# A nanobody interface on spectrin beta chain, non-erythrocytic 5

The surface covered by the binder on human spectrin beta chain, non-erythrocytic 5 (SPTBN5) consists mainly of strands and loops, with hydrophobic side chains lying among serines and charged residues. The binder is a 122-residue nanobody. All structures and outcomes here come from a structure prediction model, and real binding may differ.

Target sequence: TPTMEGSLEFKQHLLPGGRQPSSSSWDSCRGNLQGSSLSLFLDERMAAEKVASIALLDLTGARCERLRGRHGRKHTFSLRLTSGAEILFAAPSEEQAESWWRALGSTAA

Starting nanobody: EVQVVESGGGLVQPGGSLRLSCAASGFTFSNYDYAMGWYRQAPGNQHERVAIITSGGSTNYPDSVKGRFTISRDNAKNTGYLQMNSLKSEDTAVYYCATRVDYTFSGIFDYWGQGTQVTVSS

Numbering is sequential along each chain, without an antibody scheme, and residues belong to the binder unless assigned to the target. Each round modifies the best design so far, called the parent sequence.

## CDR2 and the CDR3 backbone contacts

Round 1 introduces S58Y in CDR2. The starting design has no reliable pose, so the serine has no assignable contacts. Modelled in complex, the variant is seemingly a far stronger binder and becomes the parent sequence. Y58 hydrogen-bonds to target D43 and R45 and lies against target R45, M46 and A52. Its ring and hydroxyl plausibly reach a mixed polar and hydrophobic patch that serine is too short to engage.

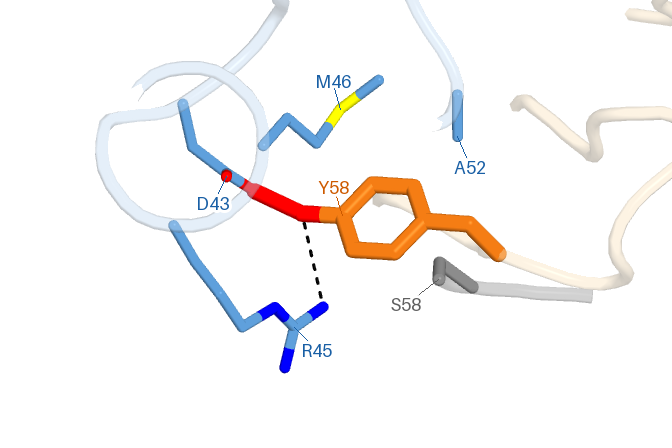
S58Y beside target D43, R45, M46 and A52, with the old side chain gray, the new one orange and target residues blue. Here and below, any dashes link polar atoms that lie close in one sampled model; some don't hold up in repeat predictions, and the text doesn't count them.

Round 2 combines Y58S with G107F and F109W in CDR3. Y58 holds the patch just described, G107 grazes target Q12, A55, L57, L81 and A85, and the F109 backbone hydrogen-bonds to target Q12. Predicted affinity worsens sharply, and no reliable pose remains. Losing the tyrosine may suffice to explain this, although a ring at 107 could also crowd the interface.

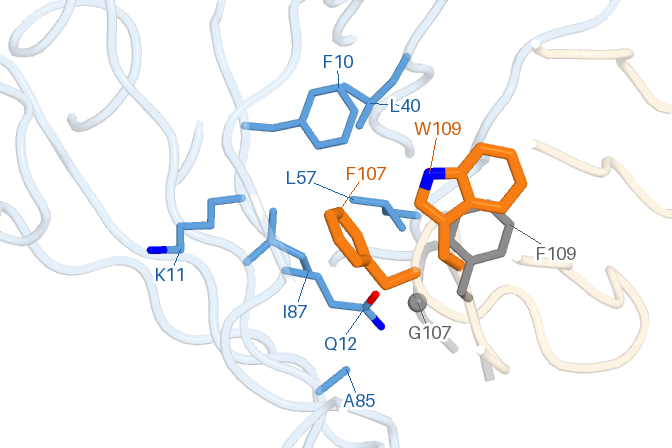
G107F and F109W with target F10, Q12, L57, A85 and I87.

Round 3 makes R100V, S106M and I108T in CDR3. R100 hydrogen-bonds to the backbone of target I54, and the S106 backbone to target S83. I108 rests against target F10, Q12 and I87, with a backbone bond to that glutamine. The computed outcome is a large loss of binding, without a dependable pose. Valine cannot supply arginine's side-chain bond, and threonine offers less hydrophobic surface than isoleucine, but no mutation is isolated.

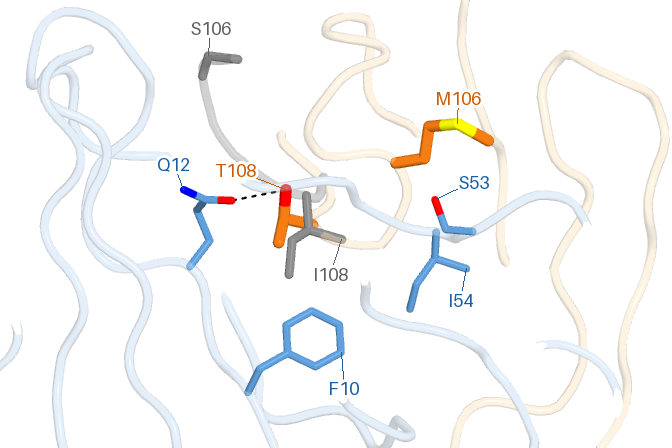
I108T and S106M with target F10, Q12, S53 and I54, the old binder superposed on the new pose.

Round 4 pairs Y58D with F109W, replacing the tyrosine at target D43 and R45 and the phenylalanine whose backbone meets target Q12. This binder is predicted to stick about as well as the parent sequence, which is retained. Binder D58 touches only target A52, W109 preserves the backbone bond, and Y111 gains contact with target R19. Gains in CDR3 may offset losses in CDR2.

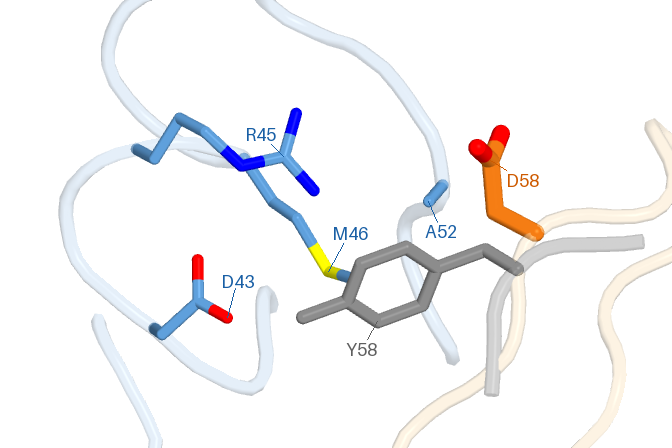
Y58D with target D43, R45, M46 and A52.

Round 5 alters the same two contact positions with Y58S and F109L. In the model, the binder appears to bind far less tightly and cannot be placed with confidence. Leucine at 109 apparently does not compensate for removing the tyrosine.

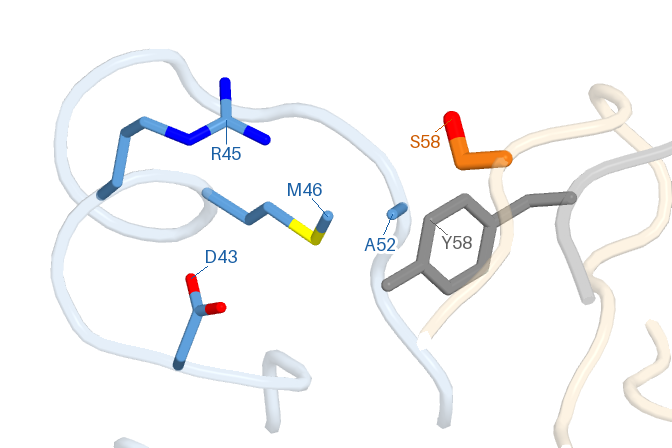
Y58S with target D43, R45, M46 and A52.

## The flanks of CDR3

Round 6 combines Y58S and F109W with D102G, which replaces a CDR3 aspartate lacking any persistent target contact. The modelled variant is seemingly a stronger binder, and all three mutations carry forward. S58 only brushes target A52, W109 keeps the bond to target Q12, and Y111 meets target R19, while R49 loses its packing against target D27. Glycine may let the loop settle around the tryptophan, though the contacts do not clearly explain the gain.

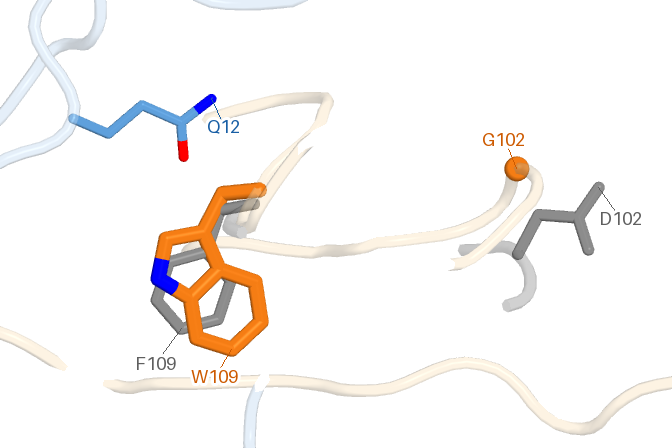
F109W and D102G with target Q12.

Round 7 makes R100Y and G102D, replacing the arginine bonded to target I54 and the noncontacting glycine. Expected affinity falls steeply, and the pose becomes unreliable. Both substitutions tried at 100 accompany such a loss, suggesting that arginine's long reach to the target backbone matters, although neither is tested alone.

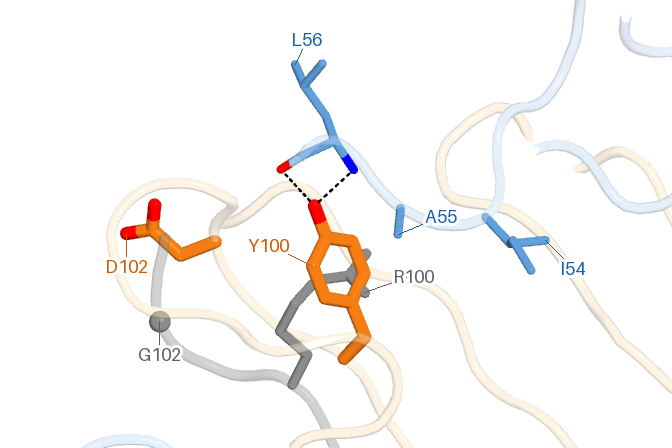
R100Y and G102D with target I54, A55 and L56.

Round 8 pairs G102D with Y103F, at CDR3 positions that make no consistent target contact. The predicted outcome is a large loss of binding. F103 now lies against target L56 and R49 regains target D27, while F105 loses contact with target D58. Removing the hydroxyl may redirect the ring and disturb the loop, but the aspartate could contribute.

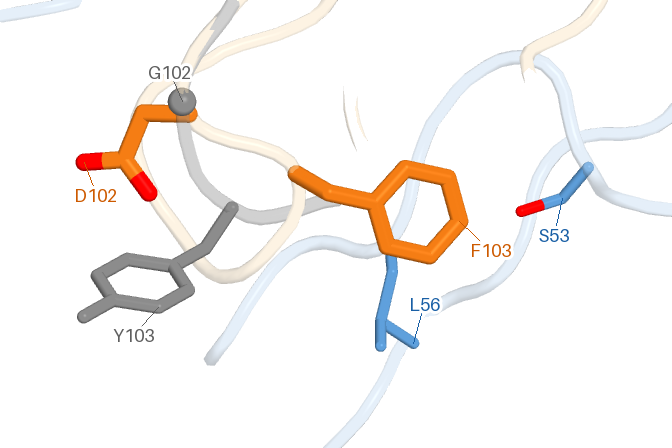
Y103F and G102D with target S53 and L56, the old binder superposed on the new pose.

## The centre of CDR3

Round 9 introduces F105Y, S106R and G107A. F105 lies against target L56 and D58, the S106 backbone bonds to target S83, and G107 skims target Q12, L57, L81 and A85. The binder is predicted to stick better than the parent sequence and replaces it. Y105 adds backbone-to-backbone hydrogen bonds with target L56 and D58. R106 keeps the backbone bond and contacts target P16 and S83, and A107 also meets that proline. Backbone pairing and fuller packing probably both contribute.

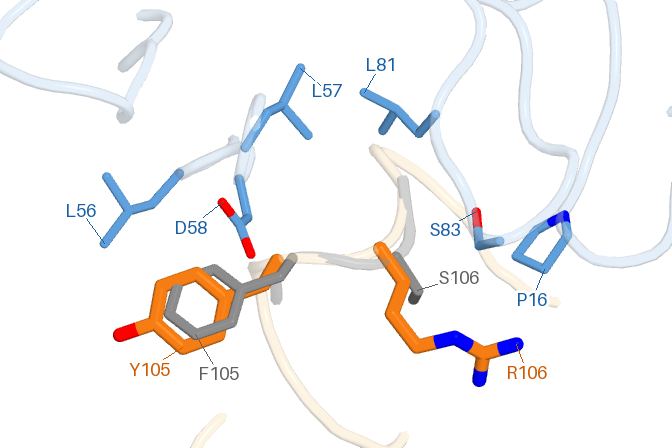
F105Y and S106R with target P16, L56, D58 and S83.

Round 10 makes Y105F alone, removing the hydroxyl from the residue paired with target L56 and D58. The modelled binder appears to bind less tightly. F105 makes only glancing contact with target L56, L57 and D58, and Y96 loses target S23, although R106 gains a salt bridge to target D58 and a hydrogen bond to target T82. Tyrosine seems to support the pairing indirectly, since backbone bonds do not involve its hydroxyl.

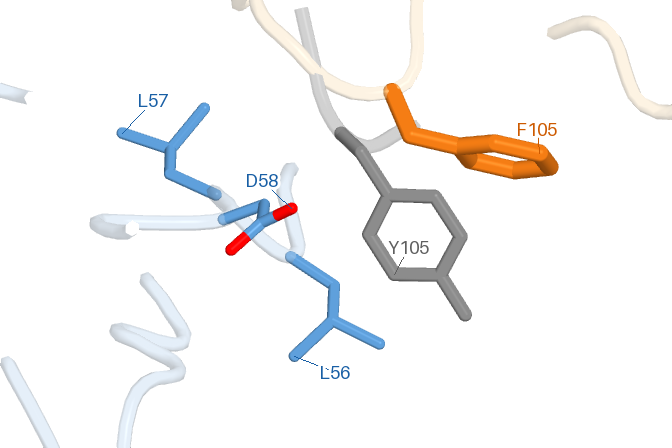
Y105F with target L56, L57 and D58.

## CDR1, CDR2 and the interface margins

Round 11 applies S58Y where the serine only brushes target A52. In the computed complex the variant is seemingly no different as a binder, and it is not kept. Y58 contacts target M46 and A52 without its earlier hydrogen bonds. T104 bonds to the backbone of target L56, Y105 shifts its packing from target L56 to L57, and K66 approaches the similarly charged target R45. The value of Y58 apparently depends on the rest of the binder.

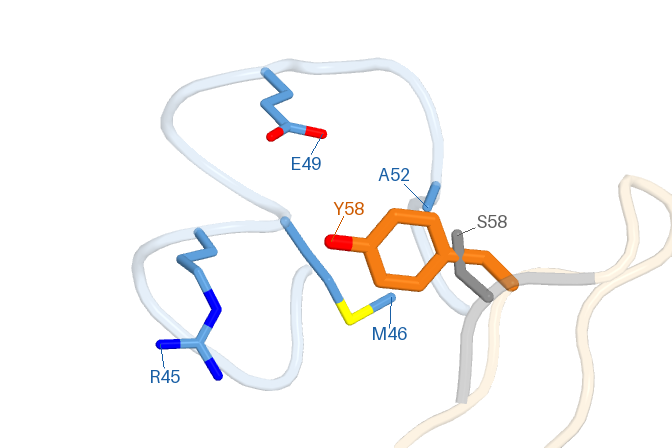
S58Y with target R45, M46, E49 and A52.

Round 12 combines Y34M, T54V and Y105F. Y34 in CDR1 has no stable contact, T54 in CDR2 touches target A52, and Y105 pairs with target L56 and D58. Predicted affinity is roughly maintained, and the parent sequence stays. V54 additionally reaches target M46, and S58 bonds to target E49. F105 still lies against both partners but bonds only to target D58. The added CDR2 contacts may balance a cost at 105.

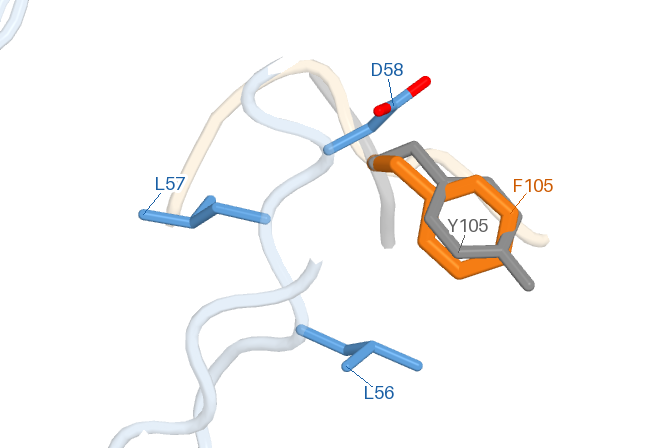
Y105F beside target L56, L57 and D58.

Round 13 makes F29L, at a noncontacting CDR1 position, and I52T in CDR2, where isoleucine rests against target L42 and I54. The outcome is a slight predicted gain in binding, and both mutations are kept. T52 retains the same partners. Framework H47 trades a backbone bond to target S25 for packing against target S24 and S25, while N60 loses a bond to target D43. These exchanges offer no clear explanation.

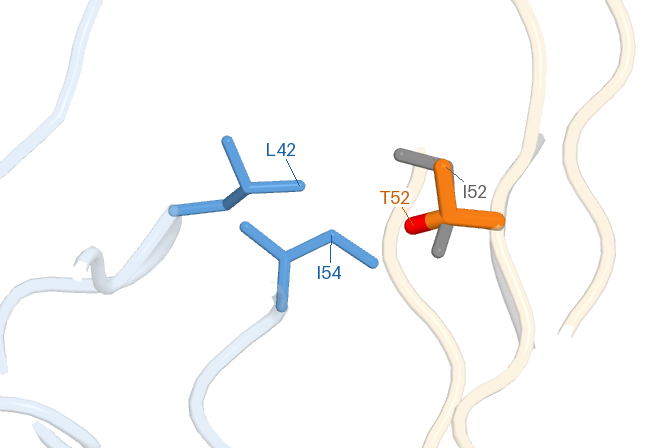
I52T with target L42 and I54.

Round 14 combines N31T in CDR1 with G102D, and neither original residue steadily touches the target. The binder appears in the model to bind more tightly, and both mutations are adopted. Neither new residue makes a lasting contact, and H47 loses its packing against target S25, so the gain is unexplained. Aspartate at 102 is evidently acceptable here, which cautions against blaming it alone for rounds 7 and 8.

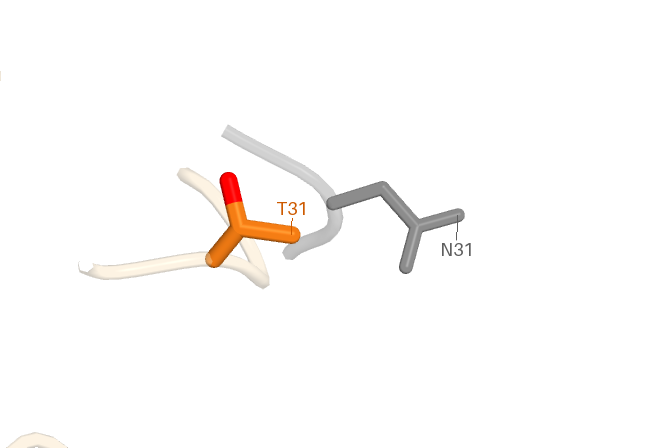
N31T, with no target residue near enough to be drawn.

## The assembled interface

The round 14 design is the best overall, with a confidently modelled interface and far better predicted binding than the start. It carries F29L, N31T, I52T, F105Y, S106R, G107A and F109W.

Final nanobody: EVQVVESGGGLVQPGGSLRLSCAASGFTLSTYDYAMGWYRQAPGNQHERVATITSGGSTNYPDSVKGRFTISRDNAKNTGYLQMNSLKSEDTAVYYCATRVDYTYRAIWDYWGQGTQVTVSS

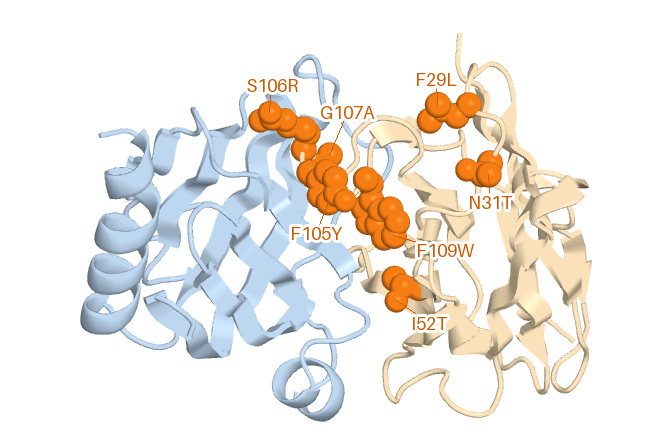
The final complex, with the target pale blue, the binder pale orange and side chains that differ from the start as orange spheres.

The predictions favor a CDR3 whose backbone hydrogen-bonds to target D58, S83, Q12 and R19. Its preferred side chains are arginine at 100, reaching the backbone of target I54, tyrosine at 105 against target L56, and hydrophobic I108 against target F10 and I87. Y103, R106 and a small A107 together cover target P16 and S83, while the large ring of W109 meets target I54. Among these preferences, only Y105 rests on an isolated mutation.

The framework also carries the modelled interface, although it is never varied. R49 forms a salt bridge with target D27, and Y39, H47, Y96 and W112 gather around target S23. In CDR2, position 52 accepts isoleucine or threonine against target L42 and I54, and tyrosine at 58 helps the starting design but is dispensable once CDR3 is remodelled.

The predictions disfavor removing the Y105 hydroxyl on its own. With less certainty, because these mutations come in combinations, they also argue against replacing R100 or Y103, placing a bulky ring at 107, making 108 smaller and polar, or using leucine at 109.